The target is a BrnT family toxin from the Patescibacteria group, and the sequence may cover just one domain of the protein.

Target: MQGLPFDISKVEGFEWDKGNLGKNEVKHGVIKDESEQVFLNRPLWIFDDEVHSKSEKRYGALGRTNKGRKLTAFFTVRKNRIRIISIRDQSKKDKKIYQKKEVKQNEKN

Starting nanobody: DVQLQASGGGSVQAGGSLRLSCVASQNIYNAIQVGWYRQVPGSQRERVALIFLKKIEYAGSVEGRFTISRDNAKNSIYLQMNNLKPEDSAVYYCRADNNFAYWGQGTQVTVSS

Structure prediction before any mutation:
Amino acid sequence: MQGLPFDISKVEGFEWDKGNLGKNEVKHGVIKDESEQVFLNRPLWIFDDEVHSKSEKRYGALGRTNKGRKLTAFFTVRKNRIRIISIRDQSKKDKKIYQKKEVKQNEKN
Amino acid sequence: DVQLQASGGGSVQAGGSLRLSCVASQNIYNAIQVGWYRQVPGSQRERVALIFLKKIEYAGSVEGRFTISRDNAKNSIYLQMNNLKPEDSAVYYCRADNNFAYWGQGTQVTVSS
Repeated sequence: MQGLPFDISKVEGFEWDKGNLGKNEVKHGVIKDESEQVFLNRPLWIFDDEVHSKSEKRYGALGRTNKGRKLTAFFTVRKNRIRIISIRDQSKKDKKIYQKKEVKQNEKN
Repeated sequence: DVQLQASGGGSVQAGGSLRLSCVASQNIYNAIQVGWYRQVPGSQRERVALIFLKKIEYAGSVEGRFTISRDNAKNSIYLQMNNLKPEDSAVYYCRADNNFAYWGQGTQVTVSS
């Protein structure tokens, strides 16, 4: 299995609290269910976010919702849970990267 | 690339049980999700059971009758199917995901009344 930048075997779910619940809906029109769908649907391209990984390791993800909305998420893993920091529609640059991953997924069936 | 090999399908009368197995060519401990799907010809694949991270979900039509499990040491995913009904007849596919989804080749389940 192609490796992830963190140990997924210990991850138990998502962390939602007052600090991040609803924030991305207000800012970017992305609801909680869409945020979780990014991690359920494939392809899912996870990468290190070294620019923002100072005191806490941060990651980025390119993915899509069940209805095909392409999103870019930034997240951390706290206490074995995925915490979404921000999530919004993919930029042109991100869509181009993600399209290449979609081609590769189609080649795998 | 990961190869998944599904087995354990067959024919059984309604009310019977089957246990499906899916063996991966590489360890699957890093899979974000593993699951079982089924497909009747002419329809889209339907998710039957899913382990996402550590949470288990079932389609409503199989809840209470089917049990998904995984054994990372054996690189295997299982589906115990009890109290089978004719509407459970389908090709069953295992799936494991990291950045990409990897599918097994399928195993046929046929339930006769």

The site combines the target's N-terminus, a hydrophobic surface around I8, F14, F39 and L40, a stretch from R42 to I46, and a lysine-rich C-terminal helix. Numbering runs sequentially along each chain rather than following an antibody scheme. All structures and binding outcomes here are computed predictions, not measurements.

## Candidate 1

Problem: What happens when the nanobody takes I32L in CDR1 and F100E in CDR3?

Solution: It is predicted to bind more tightly. Position 32 keeps its contact with target I8 and trades L4 for L44. Where F100 lay against the lysine-rich helix, E100 forms salt bridges with target K104 and K108, although binder D1 loses its own bridge to K108. An acid plausibly suits this positive surface, but neither mutation is tested alone. Both enter the running best.

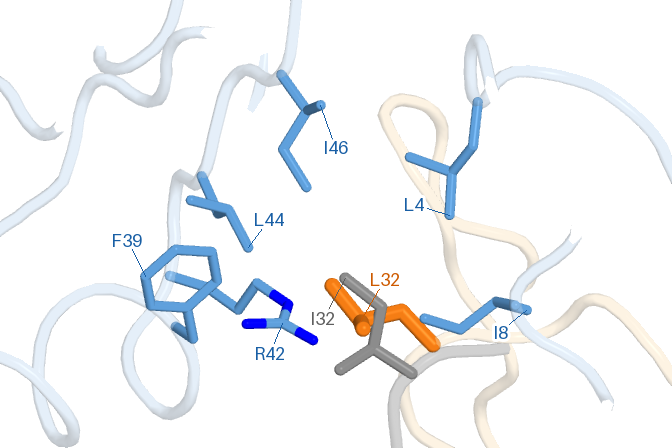
I32L near target L4, I8 and L44, with the old side chain gray, the new one orange and target residues blue. The close-ups each come from a single predicted structure, whose polar contacts are dashed; the discussion ignores those that don't recur across predictions.

## Candidate 2

Problem: How does the running best respond to L53S in CDR2 with R95Q in CDR3?

Solution: This candidate is predicted to bind far more weakly, and it has no reliable docked position. Binder L53 covered target I8, V11 and G13, a nonpolar patch that serine is probably too small and polar to fill. Removing R95's positive charge from beside target R42 looks helpful on paper, but the pair is dropped.

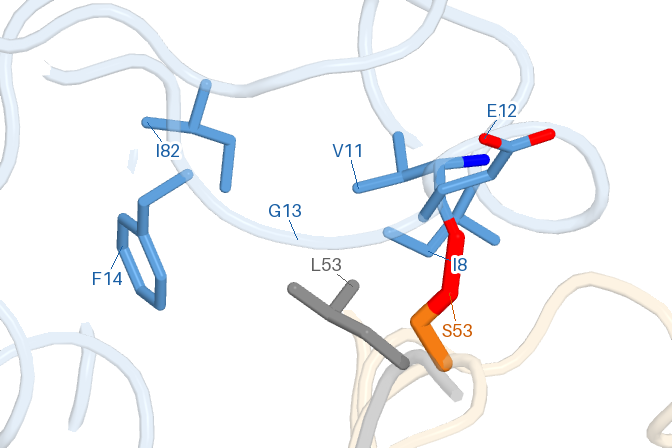
L53S beside target I8, V11 and G13.

## Candidate 3

Problem: What follows from I28G and N30I, both in CDR1?

Solution: Predicted binding is much weaker, with the placement uncertain. Binder I28 only grazed target M1, while N30 lay against I8 and hydrogen-bonded to its backbone. Isoleucine cannot make that bond, and glycine may loosen the loop; either could contribute.

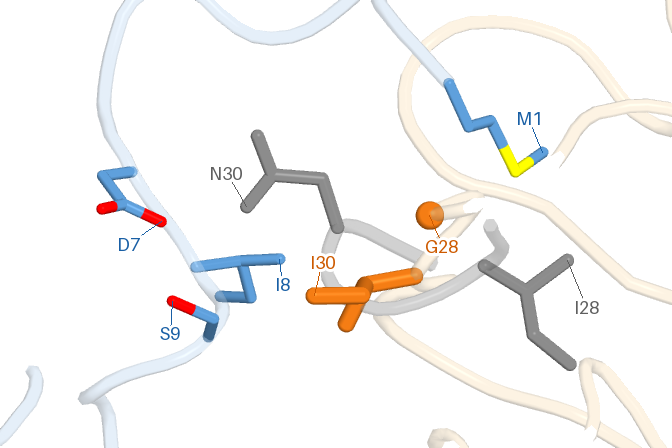
N30I and I28G near target M1 and I8, with the variant laid onto the earlier design's pose.

## Candidate 4

Problem: How does CDR3 take A96I together with Y102F?

Solution: The nanobody is predicted to bind far more weakly, and no dependable complex emerges. Binder A96 brushed target M1, and Y102 rested against it. A branched isoleucine may crowd the loop, or the tyrosine hydroxyl may matter; the old contacts cannot decide between these.

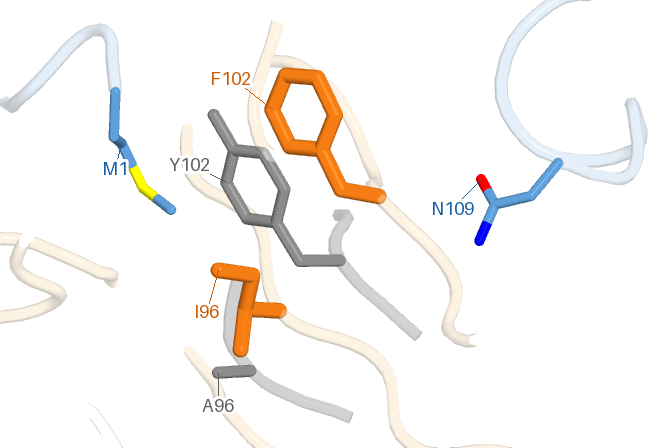
Y102F and A96I with target M1 and N109.

## Candidate 5

Problem: What do N30G in CDR1 and F52R in CDR2 do?

Solution: Together they are predicted to weaken binding greatly. G30 loses the hydrogen bond to target I8. Binder F52 lay against target F14, F39 and L40; arginine keeps only L40, adding a hydrogen bond to its backbone. Binder Q33 and E57 lose their links to L40, and new contacts from L32 and L53 evidently do not compensate. A positive charge may also be unwelcome near target R42.

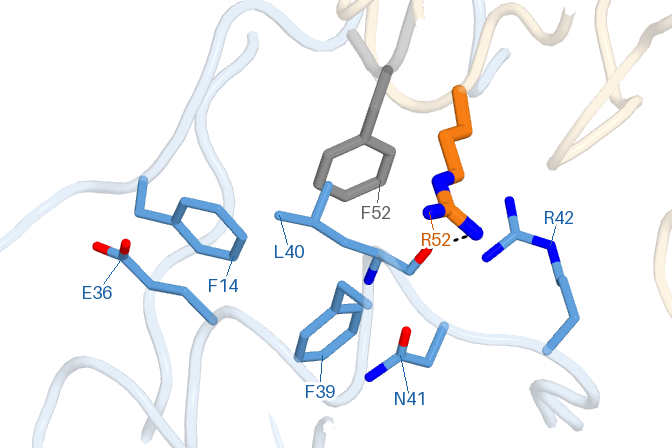
F52R among target F14, F39, L40 and R42.

## Candidate 6

Problem: What about F52W with K54G, both in CDR2?

Solution: This pair is predicted to bind much more weakly, with no trustworthy arrangement of the chains. Tryptophan may be too large for the space beside target F14, F39 and L40. Glycine also removes the side chain that lay along target E12, so the cause is unresolved.

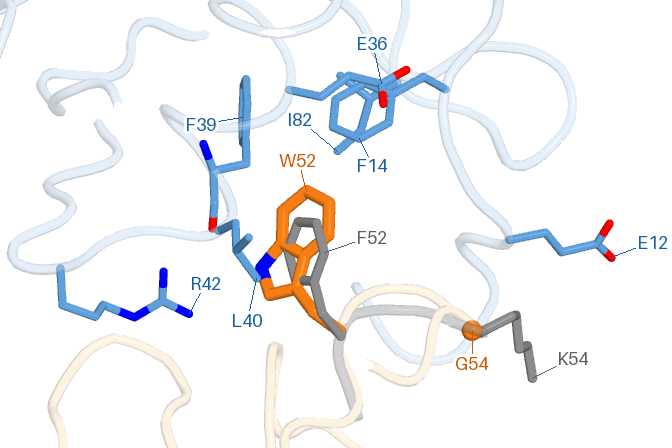
F52W and K54G near target E12, F14, F39 and L40, with the variant laid onto the earlier design's pose.

## Candidate 7

Problem: How does L32Y in CDR1 fare alongside N98L in CDR3?

Solution: The candidate is predicted to bind far more weakly, and its docking is uncertain. Binder L32 fitted against target I8 and L44, where a tyrosine ring may not fit. N98 touched target L4, and leucine there gives up a polar amide, which could also contribute.

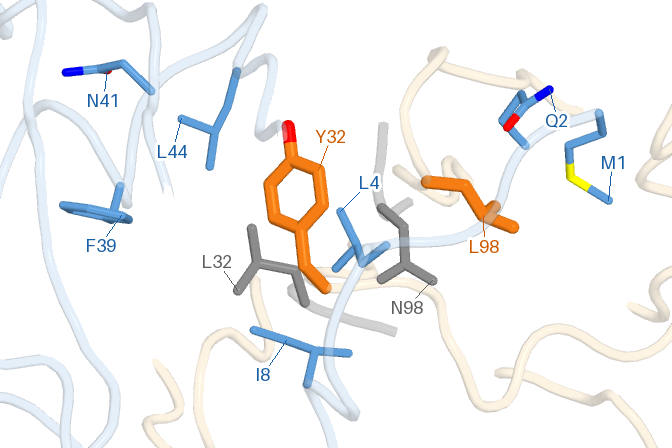
L32Y and N98L near target L4, I8 and L44.

## Candidate 8

Problem: What does F52L do alone in CDR2?

Solution: Predicted binding becomes far weaker, and the complex cannot be placed reliably. Leucine is still nonpolar but probably cannot reproduce the flat ring's fit against target F14, F39 and L40. Hydrophobicity alone seems insufficient here.

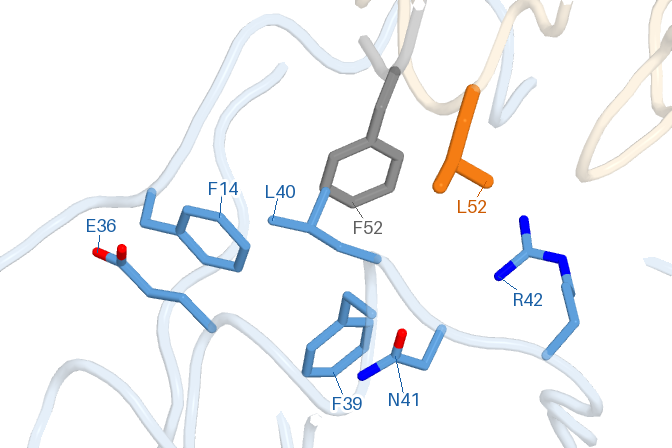
F52L beside target F14, F39 and L40.

## Candidate 9

Problem: What is the effect of L50Y in CDR2?

Solution: The nanobody is predicted to bind more weakly. Tyrosine touches target L40 as leucine did, but binder Q33 loses its hydrogen bond to the L40 backbone and E57 loses contact with L40. The new side chain apparently disturbs its neighbors.

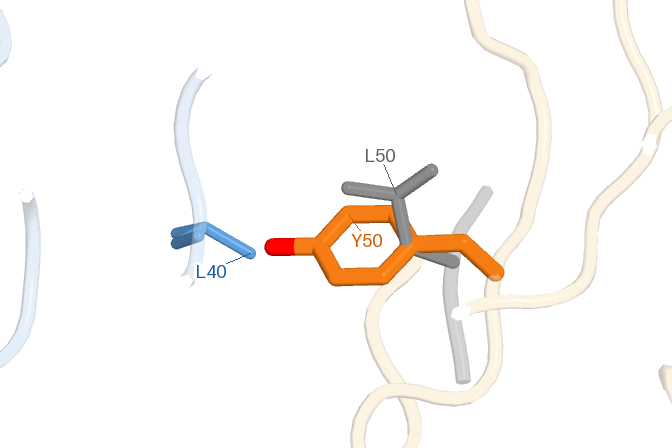
L50Y next to target L40.

## Candidate 10

Problem: What happens with L32F by itself in CDR1?

Solution: It is predicted to bind much more weakly, with no convincing bound position. This time the mutation is isolated. As the tyrosine variant hinted, the space by target I8 and L44 seems to suit an aliphatic side chain better than a ring.

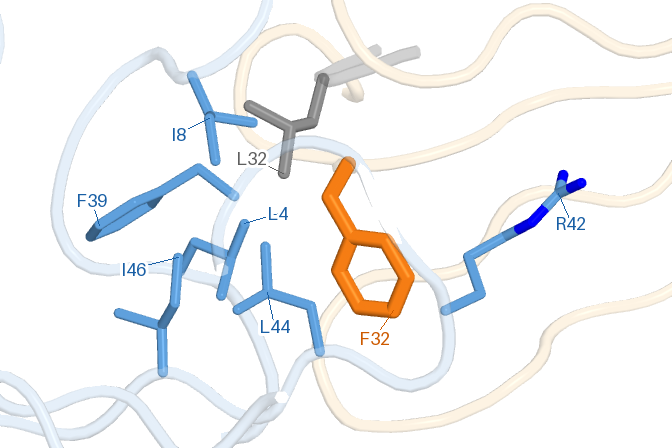
L32F among target L4, I8 and L44.

## Candidate 11

Problem: What comes of Y29S in CDR1 plus E57Y in CDR2?

Solution: This candidate is predicted to bind more tightly. Binder Y29 only skimmed target I8 and S9, and serine still skims S9. Y57 meets target L40 as glutamate did, perhaps giving it a better nonpolar partner. Binder N30 loses its hold on I8, so the contacts do not fully explain the gain. Both mutations join the running best.

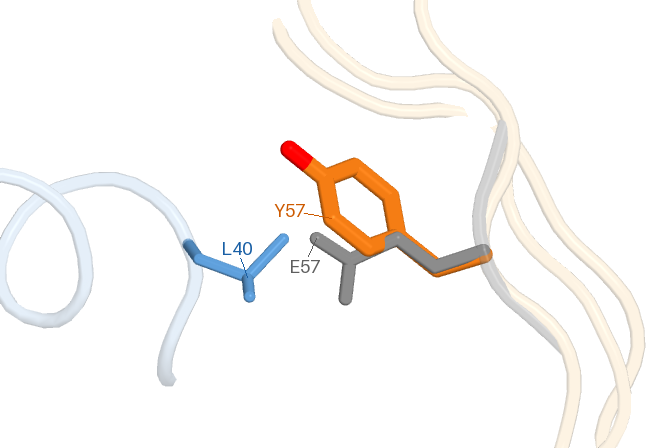
E57Y next to target L40.

## Candidate 12

Problem: How does the running best take L53P in CDR2?

Solution: The prediction is for far weaker binding, without a settled pose. In the running best, L53 lies against target V11, G13 and F14. Proline has less reach and constrains the backbone. Like serine, it probably leaves this patch poorly covered.

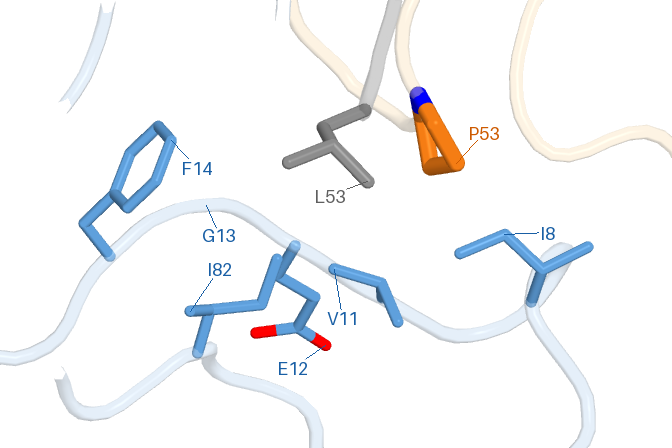
L53P beside target V11, G13 and F14.

## Candidate 13

Problem: What results from N98I and Y102F in CDR3?

Solution: The pair is predicted to bind much more weakly. Binder N98 hydrogen-bonded to the backbone of target Q2 and touched L4; isoleucine meets G3 instead. F102 makes no lasting contact, and binder V2, Q26 and A31 also let go of target M1. Despite a new hydrogen bond from Q33 to target R42, the looser grip on the N-terminus probably dominates.

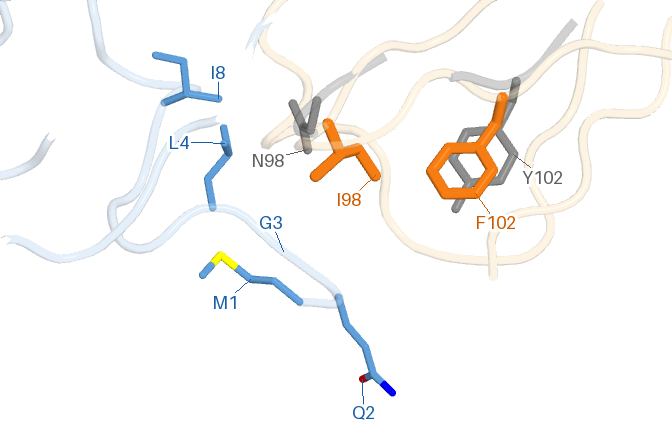
N98I and Y102F near target M1, Q2, G3 and L4.

## Candidate 14

Problem: Where do Q26R in CDR1 and F52E in CDR2 leave the design?

Solution: It is predicted to bind about as tightly as before. R26 gives up the hydrogen bond to the backbone of target M1. E52 loses target F14 and F39 but keeps L40 and forms a salt bridge with R42, which may offset the missing ring. The running best stays unchanged.

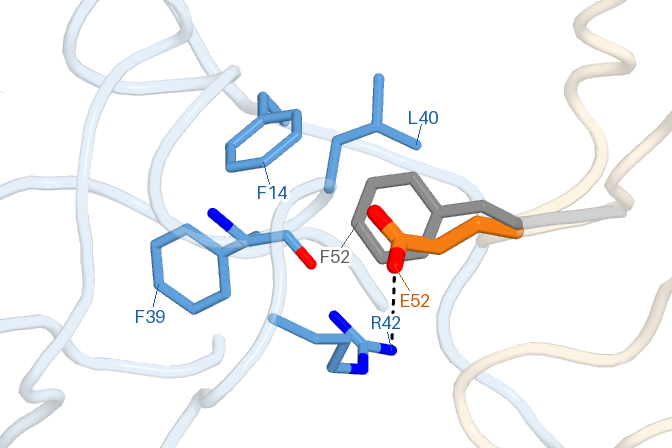
F52E among target F14, F39, L40 and R42.

## Candidate 15

Problem: What does L50F do in CDR2?

Solution: The nanobody is predicted to bind more tightly. Both leucine and phenylalanine only graze target L40 here, but framework residue R47 gains a hydrogen bond to the L40 backbone, suggesting an indirect benefit. Tyrosine's hydroxyl may explain its different result, though it was tried before Y29S and E57Y. L50F joins the running best.

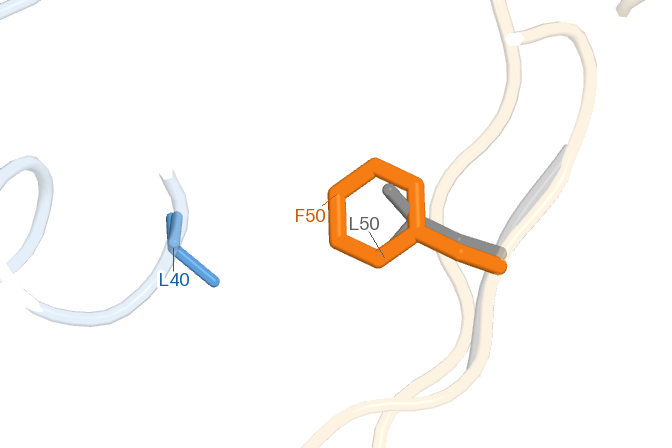
L50F next to target L40.

## Candidate 16

Problem: What is the effect of F52Y in CDR2?

Solution: It is predicted to bind far more weakly. Tyrosine gains a hydrogen bond to the backbone of target F39 but loses F14. Binder Q33 and Y57 lose their links to L40, and L53 leaves G13. Accommodating the hydroxyl seems to shift the surrounding interface.

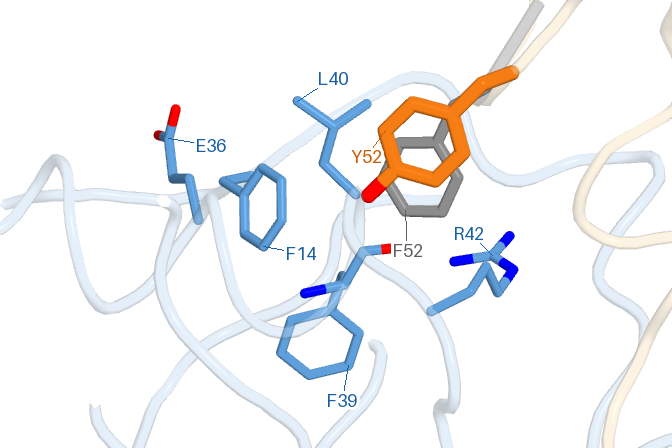
F52Y beside target F14, F39 and L40.

## What the target favors

The best design is candidate 15, carrying Y29S, I32L, L50F, E57Y and F100E. It is predicted to bind far more tightly than the starting nanobody, with a confidently modelled interface.

Final nanobody: DVQLQASGGGSVQAGGSLRLSCVASQNISNALQVGWYRQVPGSQRERVAFIFLKKIYYAGSVEGRFTISRDNAKNSIYLQMNNLKPEDSAVYYCRADNNEAYWGQGTQVTVSS

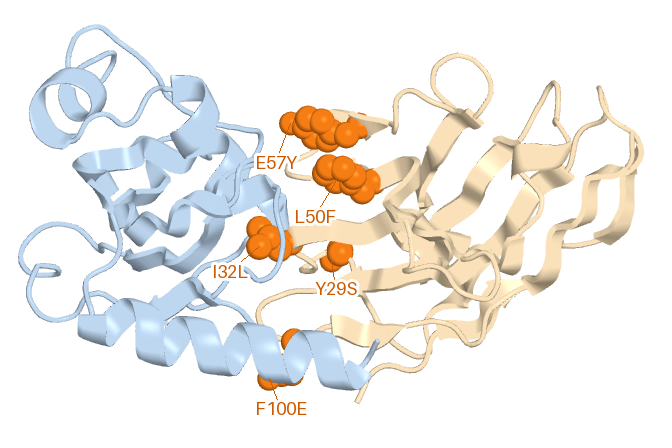
The whole final complex, with the target pale blue, the binder pale orange and side chains that differ from the start as orange spheres.

The predictions favor closely fitted nonpolar side chains at the center: binder L32 against target L4, I8 and L44, L53 against I8, V11 and G13, and F52 against F14, F39 and L40. Glutamate is the only apparent alternative at 52, seen alongside Q26R. Around target L40, they favor F50 and Y57, with Q33 and R47 bonding to its backbone.

Acids suit the target's positive residues, with binder D97 meeting R42 and E100 meeting K104. Binder N98 and Y102 help hold the target's N-terminus and N99 bonds to the I46 backbone, though none was changed alone.

The predictions argue against rings at 32, serine or proline at 53, tyrosine at 50, and leucine or tyrosine at 52. Arginine and tryptophan at 52, and nonpolar replacements at 98, also look unfavorable, though they were tried only in pairs.